Recognition of an Acidobacteriota SHSP domain by an antibody Fv

The starting design was an antibody Fv modelled against an SHSP domain-containing protein from Acidobacteriota.

Target sequence: MPVNRRLRPSQRLWCPAADVYRTNDGWIVKVDLAGVNAEDIEVSLSDRTLVISGVRRDASCGEGVTTYRLEITYSRFEKAIRFPCNIEDAHLARDYRDGLLILHLRRSNTEDCD

Starting design: VH: QVQLQESGPGLVKPSETLSLTCTVSGFSVTIFSNHWVRQAPGKGLEWLGVISASGKTKYNTPFTSRLTISVDTSKNQFSLKLSSVTAADTAVYYCARESDNAFRHWGQGTLVTVSS VL: EIVLTQSPDFQSVTPKEKVTITCRASQSVESDLHWYQQKPDQSPKLLIKHANILMSGIPSRFSGSGSGTDFTLTINSLEAEDAATYYCQQGYSQPFTFGQGTKLEIK

Structure prediction before any mutation:
């Protein structure tokens, strides 16, 4: 059997890496979405769950090339993060720069956590 | 492919209850918040309310006494009931999926006329 | 409740000209302001989310700008197919609200 079998990127679901920070009035979430266009990012808050989803499109290589090594997953992605408090009413500020999505979730009252 | 489609009676008598269902495909009602928005003929868009993925609801202030939004997870549907309707409730009713506090996906809309 | 006021209510425009539509919020909505196009007998179509992110499949002649309370939708070089009603919507706080609409016609 071939040892070096190539997997097609569209057959894999990508789960992006994320860091979560607690702040005085809520949370900061950082998601590594390198190569994702801003219009293809969806963010949803419901109850205690934040969902970051979308698609990473492969538009980088044109005609006249042959593949040598493919490791980047170009597919739909989804990241779900569950919080210990209800975040549905949080104010969500977002910044997307250099493939890094930064979300600030701010609640006016944090006494209801946990 | 994400799709939403409204269904229900197009004609409702005054003082009765307007009842609509939104059938959803391409996503689960348990993952995203889903909304109802309406538009009276020749008028602008009016947000009615939301049901969250967990089943929590919030209604626009004028409708809090008359509006109920519910979900049927086994059918992947959510519904609207508006009681005690008058001619002022004649409108096109849209269901929509929220993502990122915006509405990318809408149903086609259904006209409901309140007339005796 | 956050009130969104659009200007103008109505505009008749010559093809190929630039169109500017404004949306003013009664309080800051940060960047949580979205623009929709609605043609007769159709559902609203999301053009721009979060003030300035152009949605996939929307022509590049559309752009958005602003933050806080003052927002602008711009159409560079109007096409006949752009005749429609345009709405802004804030997603900052529920209840979500829409502007009253701007009807755009071709001269």
């Amino acid at each position: 059997m071939p040892v070096n079998r190539r997997l097609r990127p569209s057959q894999r679901l990508w789960c992006p890496a994320a860091d979560v920070y607690r702040t005085n009035d809520g949370w900061i979430v950082k998601v590594d979405l390198a190569g994702v266009n801003a219009e293809d990012i969806e963010v949803s808050l419901s109850d205690r769950t934040l969902v970051i989803s979308g698609v990473r499109r492969d538009a980088s290589c044109g005609e006249g090339v042959t593949t040598y090594r493919l490791e980047i997953t170009y597919s739909r992605f989804e990241k779900a993060i569950r919080f210990p408090c209800n975040i549905e009413d949080a104010h969500l500020a977002r910044d997307y720069r250099d493939g890094l999505l930064i979300l600030h979730l701010r609640r006016s009252n944090t006494e209801d956590c946990d | 492919q994400v799709q939403l489609q409204e269904s229900g009676p197009g004609l409702v008598k005054p003082s009765e209850t307007l009842s609509l269902t939104c059938t959803v495909s391409g996503f689960s009602v348990t993952i995203f918040s889903n909304h109802w928005v309406r538009q009276a003929p020749g008028k602008g868009l009016e947000w009615l309310g939301v049901i969250s993925a967990s089943g929590k609801t919030k209604y626009n202030t004028p409708f809090t006494s008359r509006l109920t939004i519910s979900v049927d997870t086994s059918k992947n549907q959510f519904s609207l009931k508006l009681s005690s309707v008058t001619a002022a409730d004649t409108a096109v009713y849209y269901c929509a999926r929220e993502s990122d506090n915006a509405f990318r996906h809408w149903g086609q809309g259904t006209l409901v006329t309140v007339s005796s | 409740e956050i009130v969104l006021t659009q200007s103008p209510d109505f505009q008749s425009v010559t093809p190929k000209e630039k169109v500017t539509i404004t949306c003013r919020a009664s309080q800051s909505v940060e960047s949580d302001l979205h623009w929709y196009q609605q043609k007769p007998d159709q559902s609203p179509k999301l053009l721009i989310k979060h003030a300035n992110i152009l949605m996939s499949g929307i022509p590049s002649r559309f752009s958005g700008s602003g933050s806080g309370t003052d927002f602008t939708l711009t159409i560079n070089s109007l096409e006949a197919e752009d005749a429609a009603t345009y709405y802004c919507q804030q997603g900052y706080s529920q209840p979500f609200t829409f502007g009253q609409g701007t009807k755009l016609e071709i001269k």

All structures and binding outcomes described here were computational estimates, and none was measured. Numbering runs sequentially along each chain; binder residues are marked VH or VL, and unmarked residues belong to the target.

The Fv sat with CDR-H3 against a target strand. VH D100 formed a backbone-to-backbone hydrogen bond with V43 and a salt bridge with R94, while VH R97 paired with E42. VH S99 also rested on E42, and VH F32 on S44. In the other chain, VL K49 and VL I53 met a helical stretch around E39, VL H50 lay against R94, VL Y92 touched H91, and VL E30 paired with R106.

1. Substituting D to S at VH position 100 and D to S at VL position 32 was predicted to be severely damaging. VH D100 had engaged V43 and R94, whereas VL D32, in CDR-L1, had only grazed L92. The variant could not be placed reliably on the target. Loss of negative charge near R94 was a plausible cause, although the substitutions were not separated.

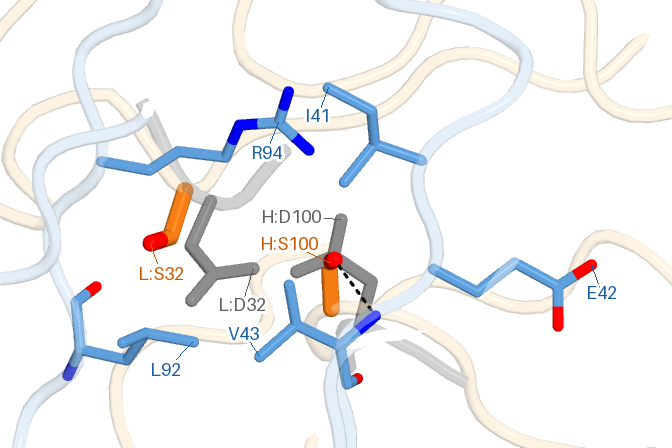
D to S at VH 100 and VL 32 near target V43, L92 and R94, with old side chains gray, new ones orange and target residues blue. Each close-up shows one of several predicted models, with close polar atoms joined by dashes; the text counts only contacts that most of the models share.

2. V to L at VH position 29, in CDR-H1, was predicted to be advantageous. Neither residue kept a steady contact with the target, so the contacts did not explain the gain; the larger side chain may have supported the loop from within. This variant became the parent sequence, the design on which further changes were made and judged.

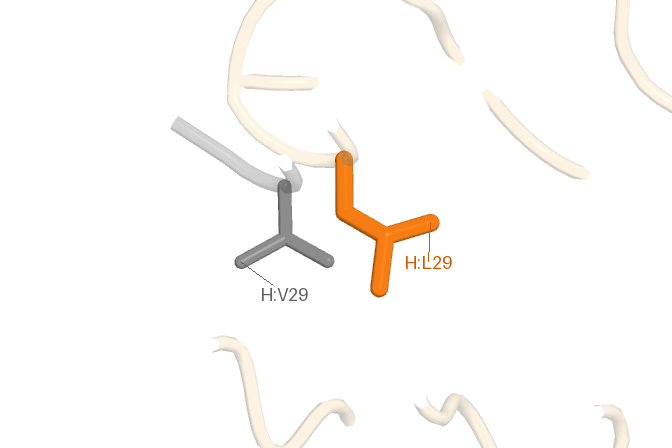
V to L at VH 29, with no target residue close enough to draw.

3. In CDR-L2, I to M at VL position 53 was predicted to be damaging. Isoleucine had covered A38 and E39 in the target helix. Methionine kept only A38, while VL S56 came against E39. The flexible, unbranched chain probably fitted this surface less well, and isoleucine was retained.

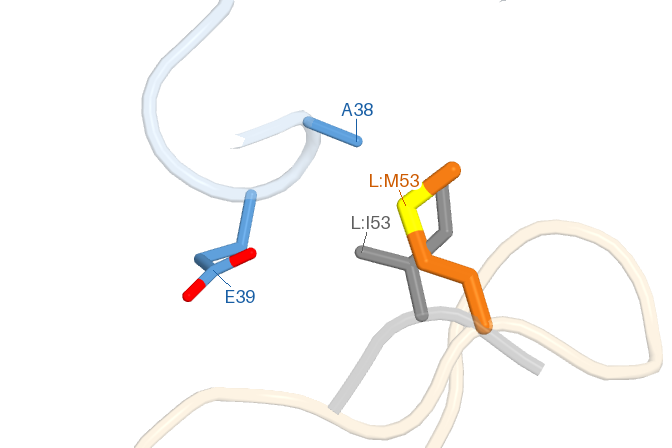
I to M at VL 53, beside target A38 and E39.

4. I to L at VL position 53 was predicted to be tolerated, with little change. Leucine lay against both A38 and E39, as isoleucine had, suggesting that the exact branch point mattered little. The parent sequence stayed as it was.

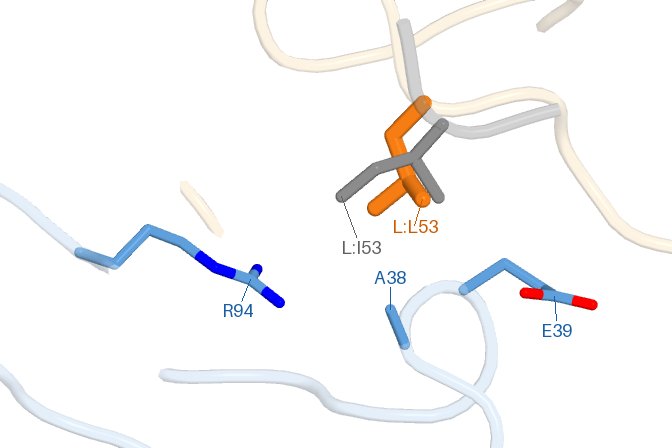
I to L at VL 53, with target A38, E39 and R94.

5. The variant with S to R at VH position 54, in CDR-H2, was predicted to be severely damaging. Serine had hydrogen-bonded to E88 in a target loop and, through its backbone, to S46. With arginine, no dependable binding arrangement emerged. Although its charge could complement E88, it may have been too long for a site where the binder backbone approached so closely. Serine was kept.

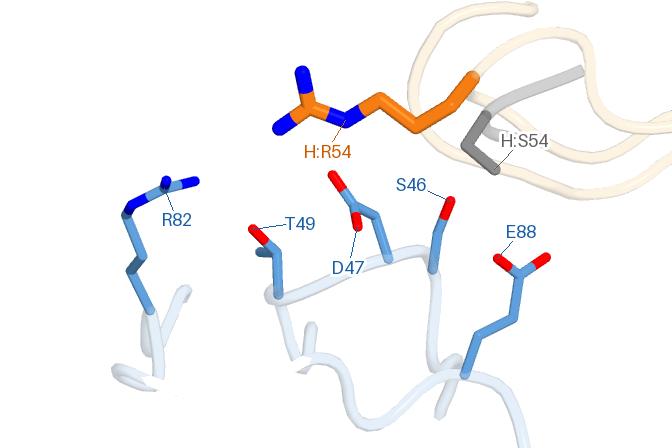
S to R at VH 54, among target S46, D47, R82 and E88.

6. Together, K to R at VH position 56 and S to A at VH position 99 were predicted to be advantageous. In CDR-H2, lysine had scarcely reached E88, whereas arginine formed a salt bridge with D89. In CDR-H3, alanine preserved the contact with E42 without a hydroxyl. The new charge pair offered a likely explanation, but either substitution could have contributed. Both entered the parent sequence.

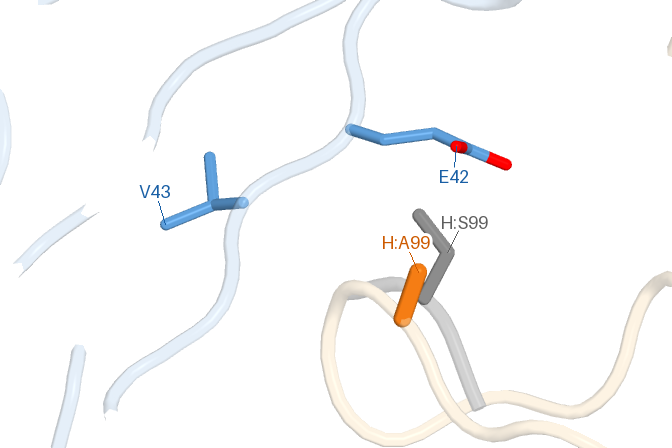
S to A at VH 99, next to target E42 and V43.

7. R to H at VH position 56, combined with D to Y at VH position 100, was predicted to be severely damaging. Histidine gave up the D89 salt bridge and merely brushed D47 and E88. Tyrosine kept the backbone pairing with V43 and leaned on L92, but lost the salt bridge to R94. Hydrogen bonds from VH S52 and VH S54 to E88 also disappeared, as did the contact of VL I53 with A38. Removing complementary charges seemed to unsettle much of the interface, and neither substitution was kept.

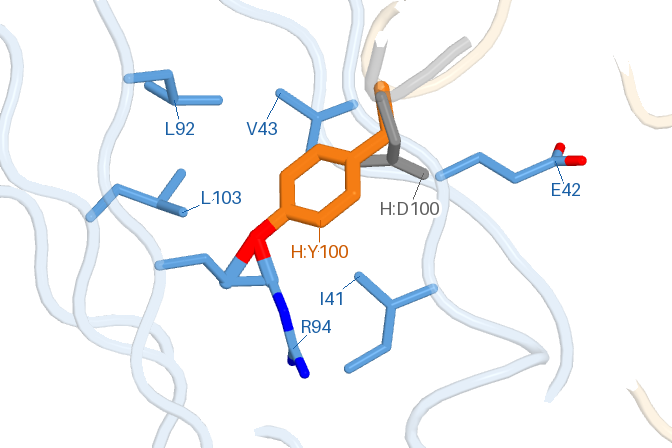
D to Y at VH 100, with target V43, L92 and R94.

8. A to P at VH position 53 with I to T at VL position 53 was predicted to be tolerated, giving no clear change. Proline, in CDR-H2, settled against S46, which alanine had hardly met. Threonine, branched like isoleucine, maintained contact with A38 and E39. Both substitutions might have been neutral, or their effects might have cancelled. The parent sequence was unchanged.

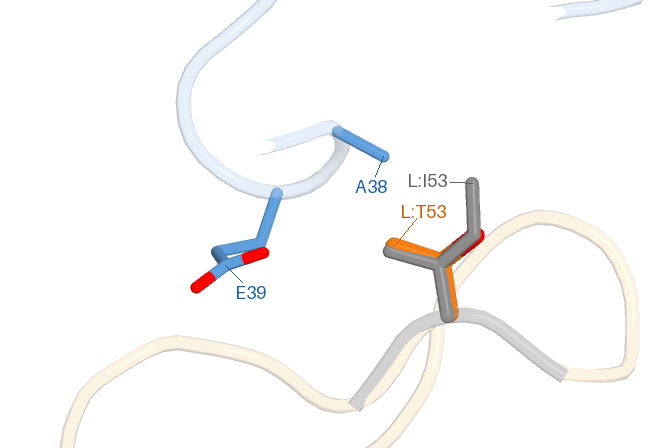
I to T at VL 53, beside target A38 and E39.

9. On its own, R to I at VH position 56 was predicted to be damaging. The salt bridge with D89 gave way to simple contact with E88, and VH S54 exchanged its hydrogen bond to E88 for one to S46. A hydrocarbon side chain cannot compensate a carboxylate's charge, which probably made it a poorer partner for this acidic patch. Arginine remained.

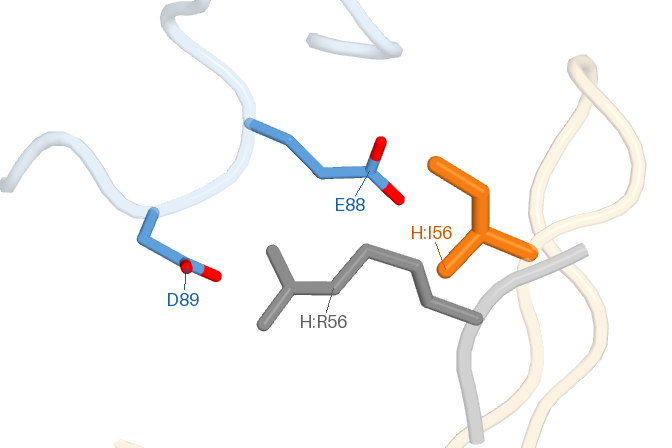
R to I at VH 56, near target E88 and D89.

10. D to L at VH position 100 was predicted to be severely damaging. Leucine preserved the backbone pairing with V43 and touched V43, L92 and R94, but lost the R94 salt bridge, a further hydrogen bond to the V43 backbone and contact with E42. A new backbone hydrogen bond from VH A53 to S46 and contact between VH S54 and D47 did not compensate. Because leucine roughly resembles aspartate in shape, this single substitution pointed to the carboxylate as the important feature. It was discarded.

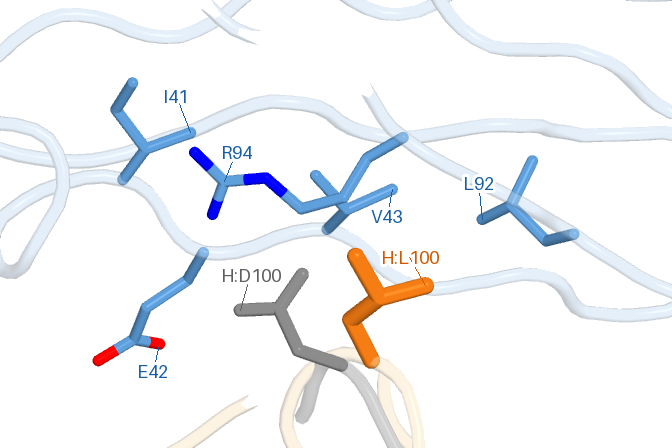
D to L at VH 100, with target E42, V43, L92 and R94.

11. Pairing T to S at VH position 30 with L to D at VL position 54 was predicted to be damaging. The CDR-H1 position had no lasting target contact in either form, and the CDR-L2 position stayed at the fringe of E39. The contacts left the result unexplained, although repulsion from E39 or altered loop packing was possible. Neither change was carried forward.

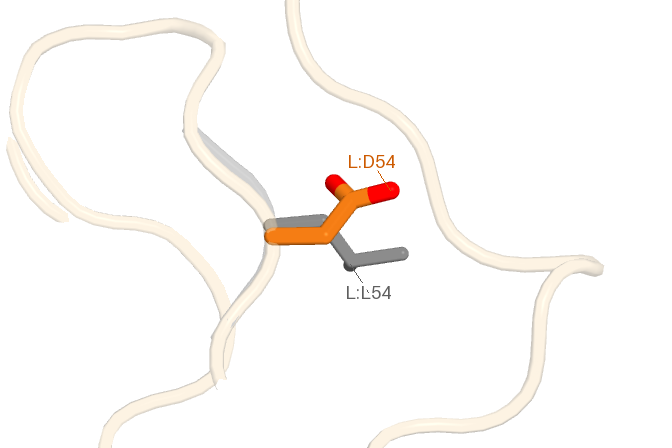
L to D at VL 54, with no target residue close enough to draw.

12. I to Q at VH position 31 and Y to N at VL position 92 were jointly predicted to be severely damaging. In CDR-H1, isoleucine had rested on V51 and made a backbone hydrogen bond to S44; glutamine only skimmed S44. In CDR-L3, asparagine replaced the tyrosine's packing against H91 with a hydrogen bond. Polar amides apparently served poorly in place of nonpolar surface at one or both sites, and the parent sequence stood.

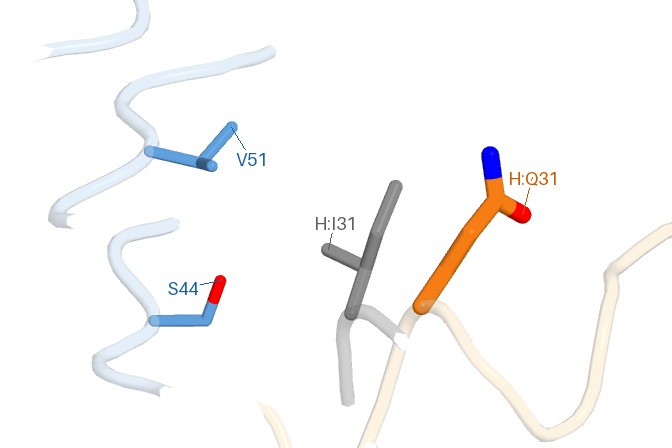
I to Q at VH 31, beside target S44 and V51.

13. A to P at VH position 53, now with A to V at VL position 51, was predicted to be advantageous. Proline again turned a marginal approach to S46 into close contact, and its ring may have stiffened CDR-H2. VL position 51, in CDR-L2, made no persistent target contact before or after, so any effect there was presumably indirect. Neither substitution was tested alone, and both joined the parent sequence.

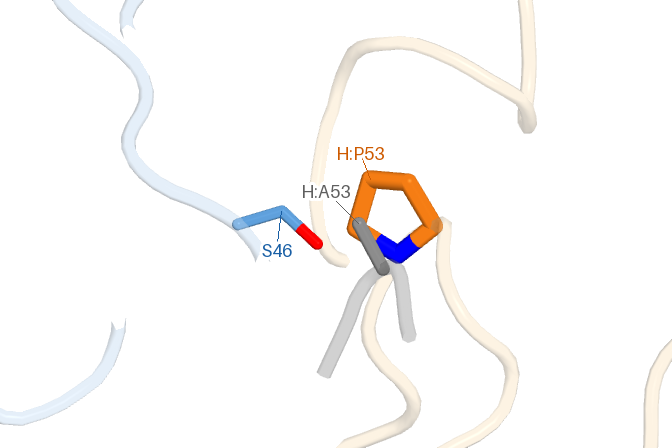
A to P at VH 53, next to target S46.

14. Within CDR-H3, N to G at VH position 101 was predicted to be advantageous. Neither residue engaged the target steadily, but the surroundings changed: VL D32 gained a salt bridge with R94, and the positive charge of VL K49 no longer lay close to that arginine. VH D100 lost its E42 contact and its additional hydrogen bond to V43, while keeping the backbone pairing and salt bridge. Glycine may have provided the room or flexibility for a better arrangement of charges around R94. The variant became the parent sequence.

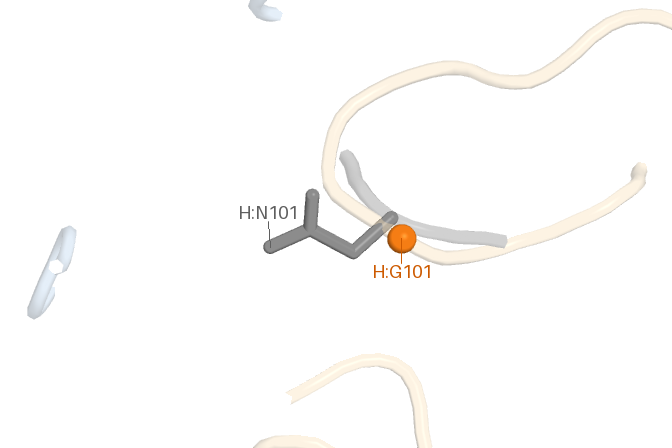
N to G at VH 101, with no target residue close enough to draw.

15. S to A at VL position 56, in CDR-L2, was predicted to be tolerated and essentially neutral. Both residues only grazed E39, and the neighbouring VL M55 lost its contact with that glutamate. The hydroxyl appeared dispensable at this edge of the interface, but the substitution was not adopted.

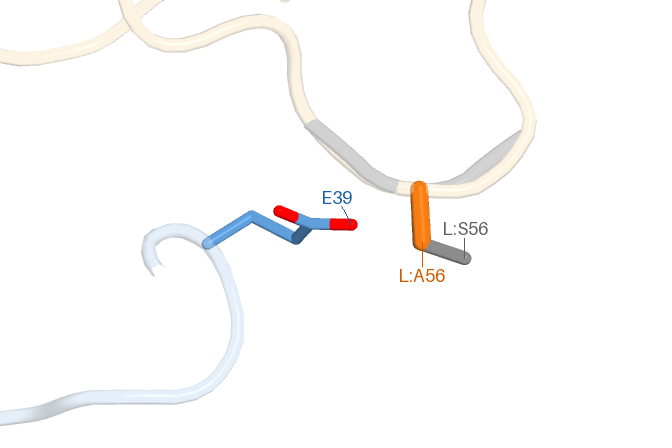
S to A at VL 56, near target E39.

16. The combination of H to Y at VH position 105 and D to Y at VL position 32 was predicted to be damaging. The CDR-H3 position remained in marginal contact with E42. At VL position 32, tyrosine lay against L92 and hydrogen-bonded to its backbone, but the R94 salt bridge was lost. VL H50 gained a hydrogen bond to R94, while VH D100 ceased to pack against it. Weaker charge pairing was the likelier cause, though it was not isolated. Both substitutions were dropped.

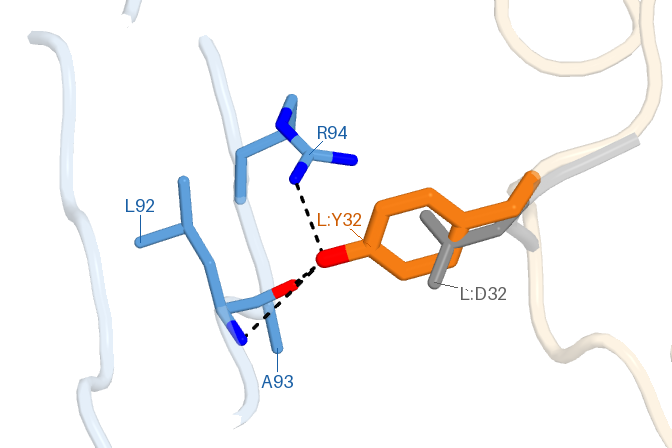
D to Y at VL 32, with target L92, A93 and R94.

17. F to Y at VH position 32 together with D to M at VH position 100 was predicted to be severely damaging. The CDR-H1 phenylalanine had covered E42 and S44, and the aspartate had held V43 and R94. No reliable complex was obtained for the variant. The result matched every other removal of this carboxylate, so the added tyrosine hydroxyl could not be judged. The parent sequence was retained.

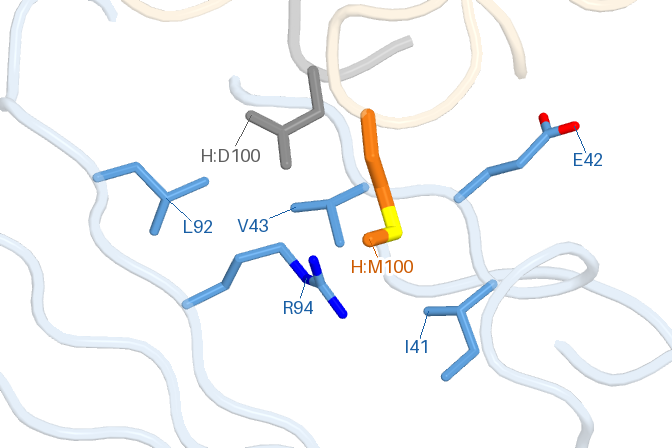
D to M at VH 100, with target E42, V43, L92 and R94.

The best design was the variant from trial 14, which was predicted to bind far better than the starting design. In VH it carried V to L at position 29, A to P at 53, K to R at 56, S to A at 99 and N to G at 101, and in VL, A to V at position 51. In its confidently modelled interface, VH R56 paired with E88, having earlier paired with D89.

Final design: VH: QVQLQESGPGLVKPSETLSLTCTVSGFSLTIFSNHWVRQAPGKGLEWLGVISPSGRTKYNTPFTSRLTISVDTSKNQFSLKLSSVTAADTAVYYCAREADGAFRHWGQGTLVTVSS VL: EIVLTQSPDFQSVTPKEKVTITCRASQSVESDLHWYQQKPDQSPKLLIKHVNILMSGIPSRFSGSGSGTDFTLTINSLEAEDAATYYCQQGYSQPFTFGQGTKLEIK

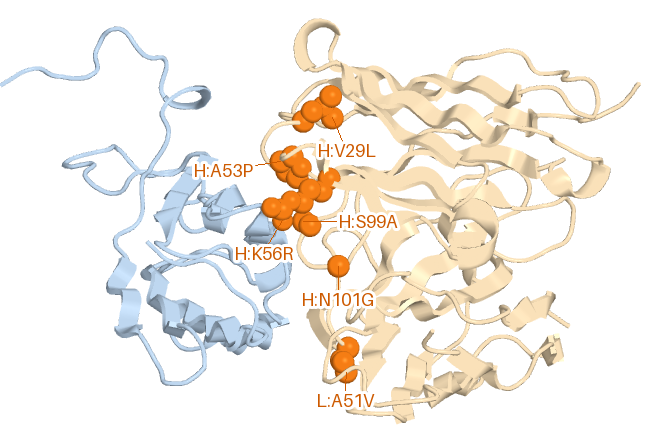
The whole final complex, with the target pale blue, the binder pale orange and side chains that differ from the start as orange spheres.

Against this target, the predictions favored backbone hydrogen bonds along the strand residues V43, S44 and S46, flanked by complementary charges. The clearest preference was for aspartate at VH 100, facing R94 and supported by aspartate at VL 32 and glycine at VH 101. The acidic E88 and D89 favored arginine at VH 56, with a small hydrogen-bonding serine at VH 54. Salt bridges from VH R97 to E42 and VL E30 to R106 were present at both start and finish, but were never probed.

For packing, the predictions favored a branched side chain at VL 53 over A38 and E39, and keeping isoleucine at VH 31 together with tyrosine at VL 92. Leucine at VH 29 helped without steady target contact, and proline at VH 53 was favored alongside valine at VL 51. They disfavored arginine at VH 54, methionine at VL 53 and, most consistently, giving up a salt bridge for additional packing.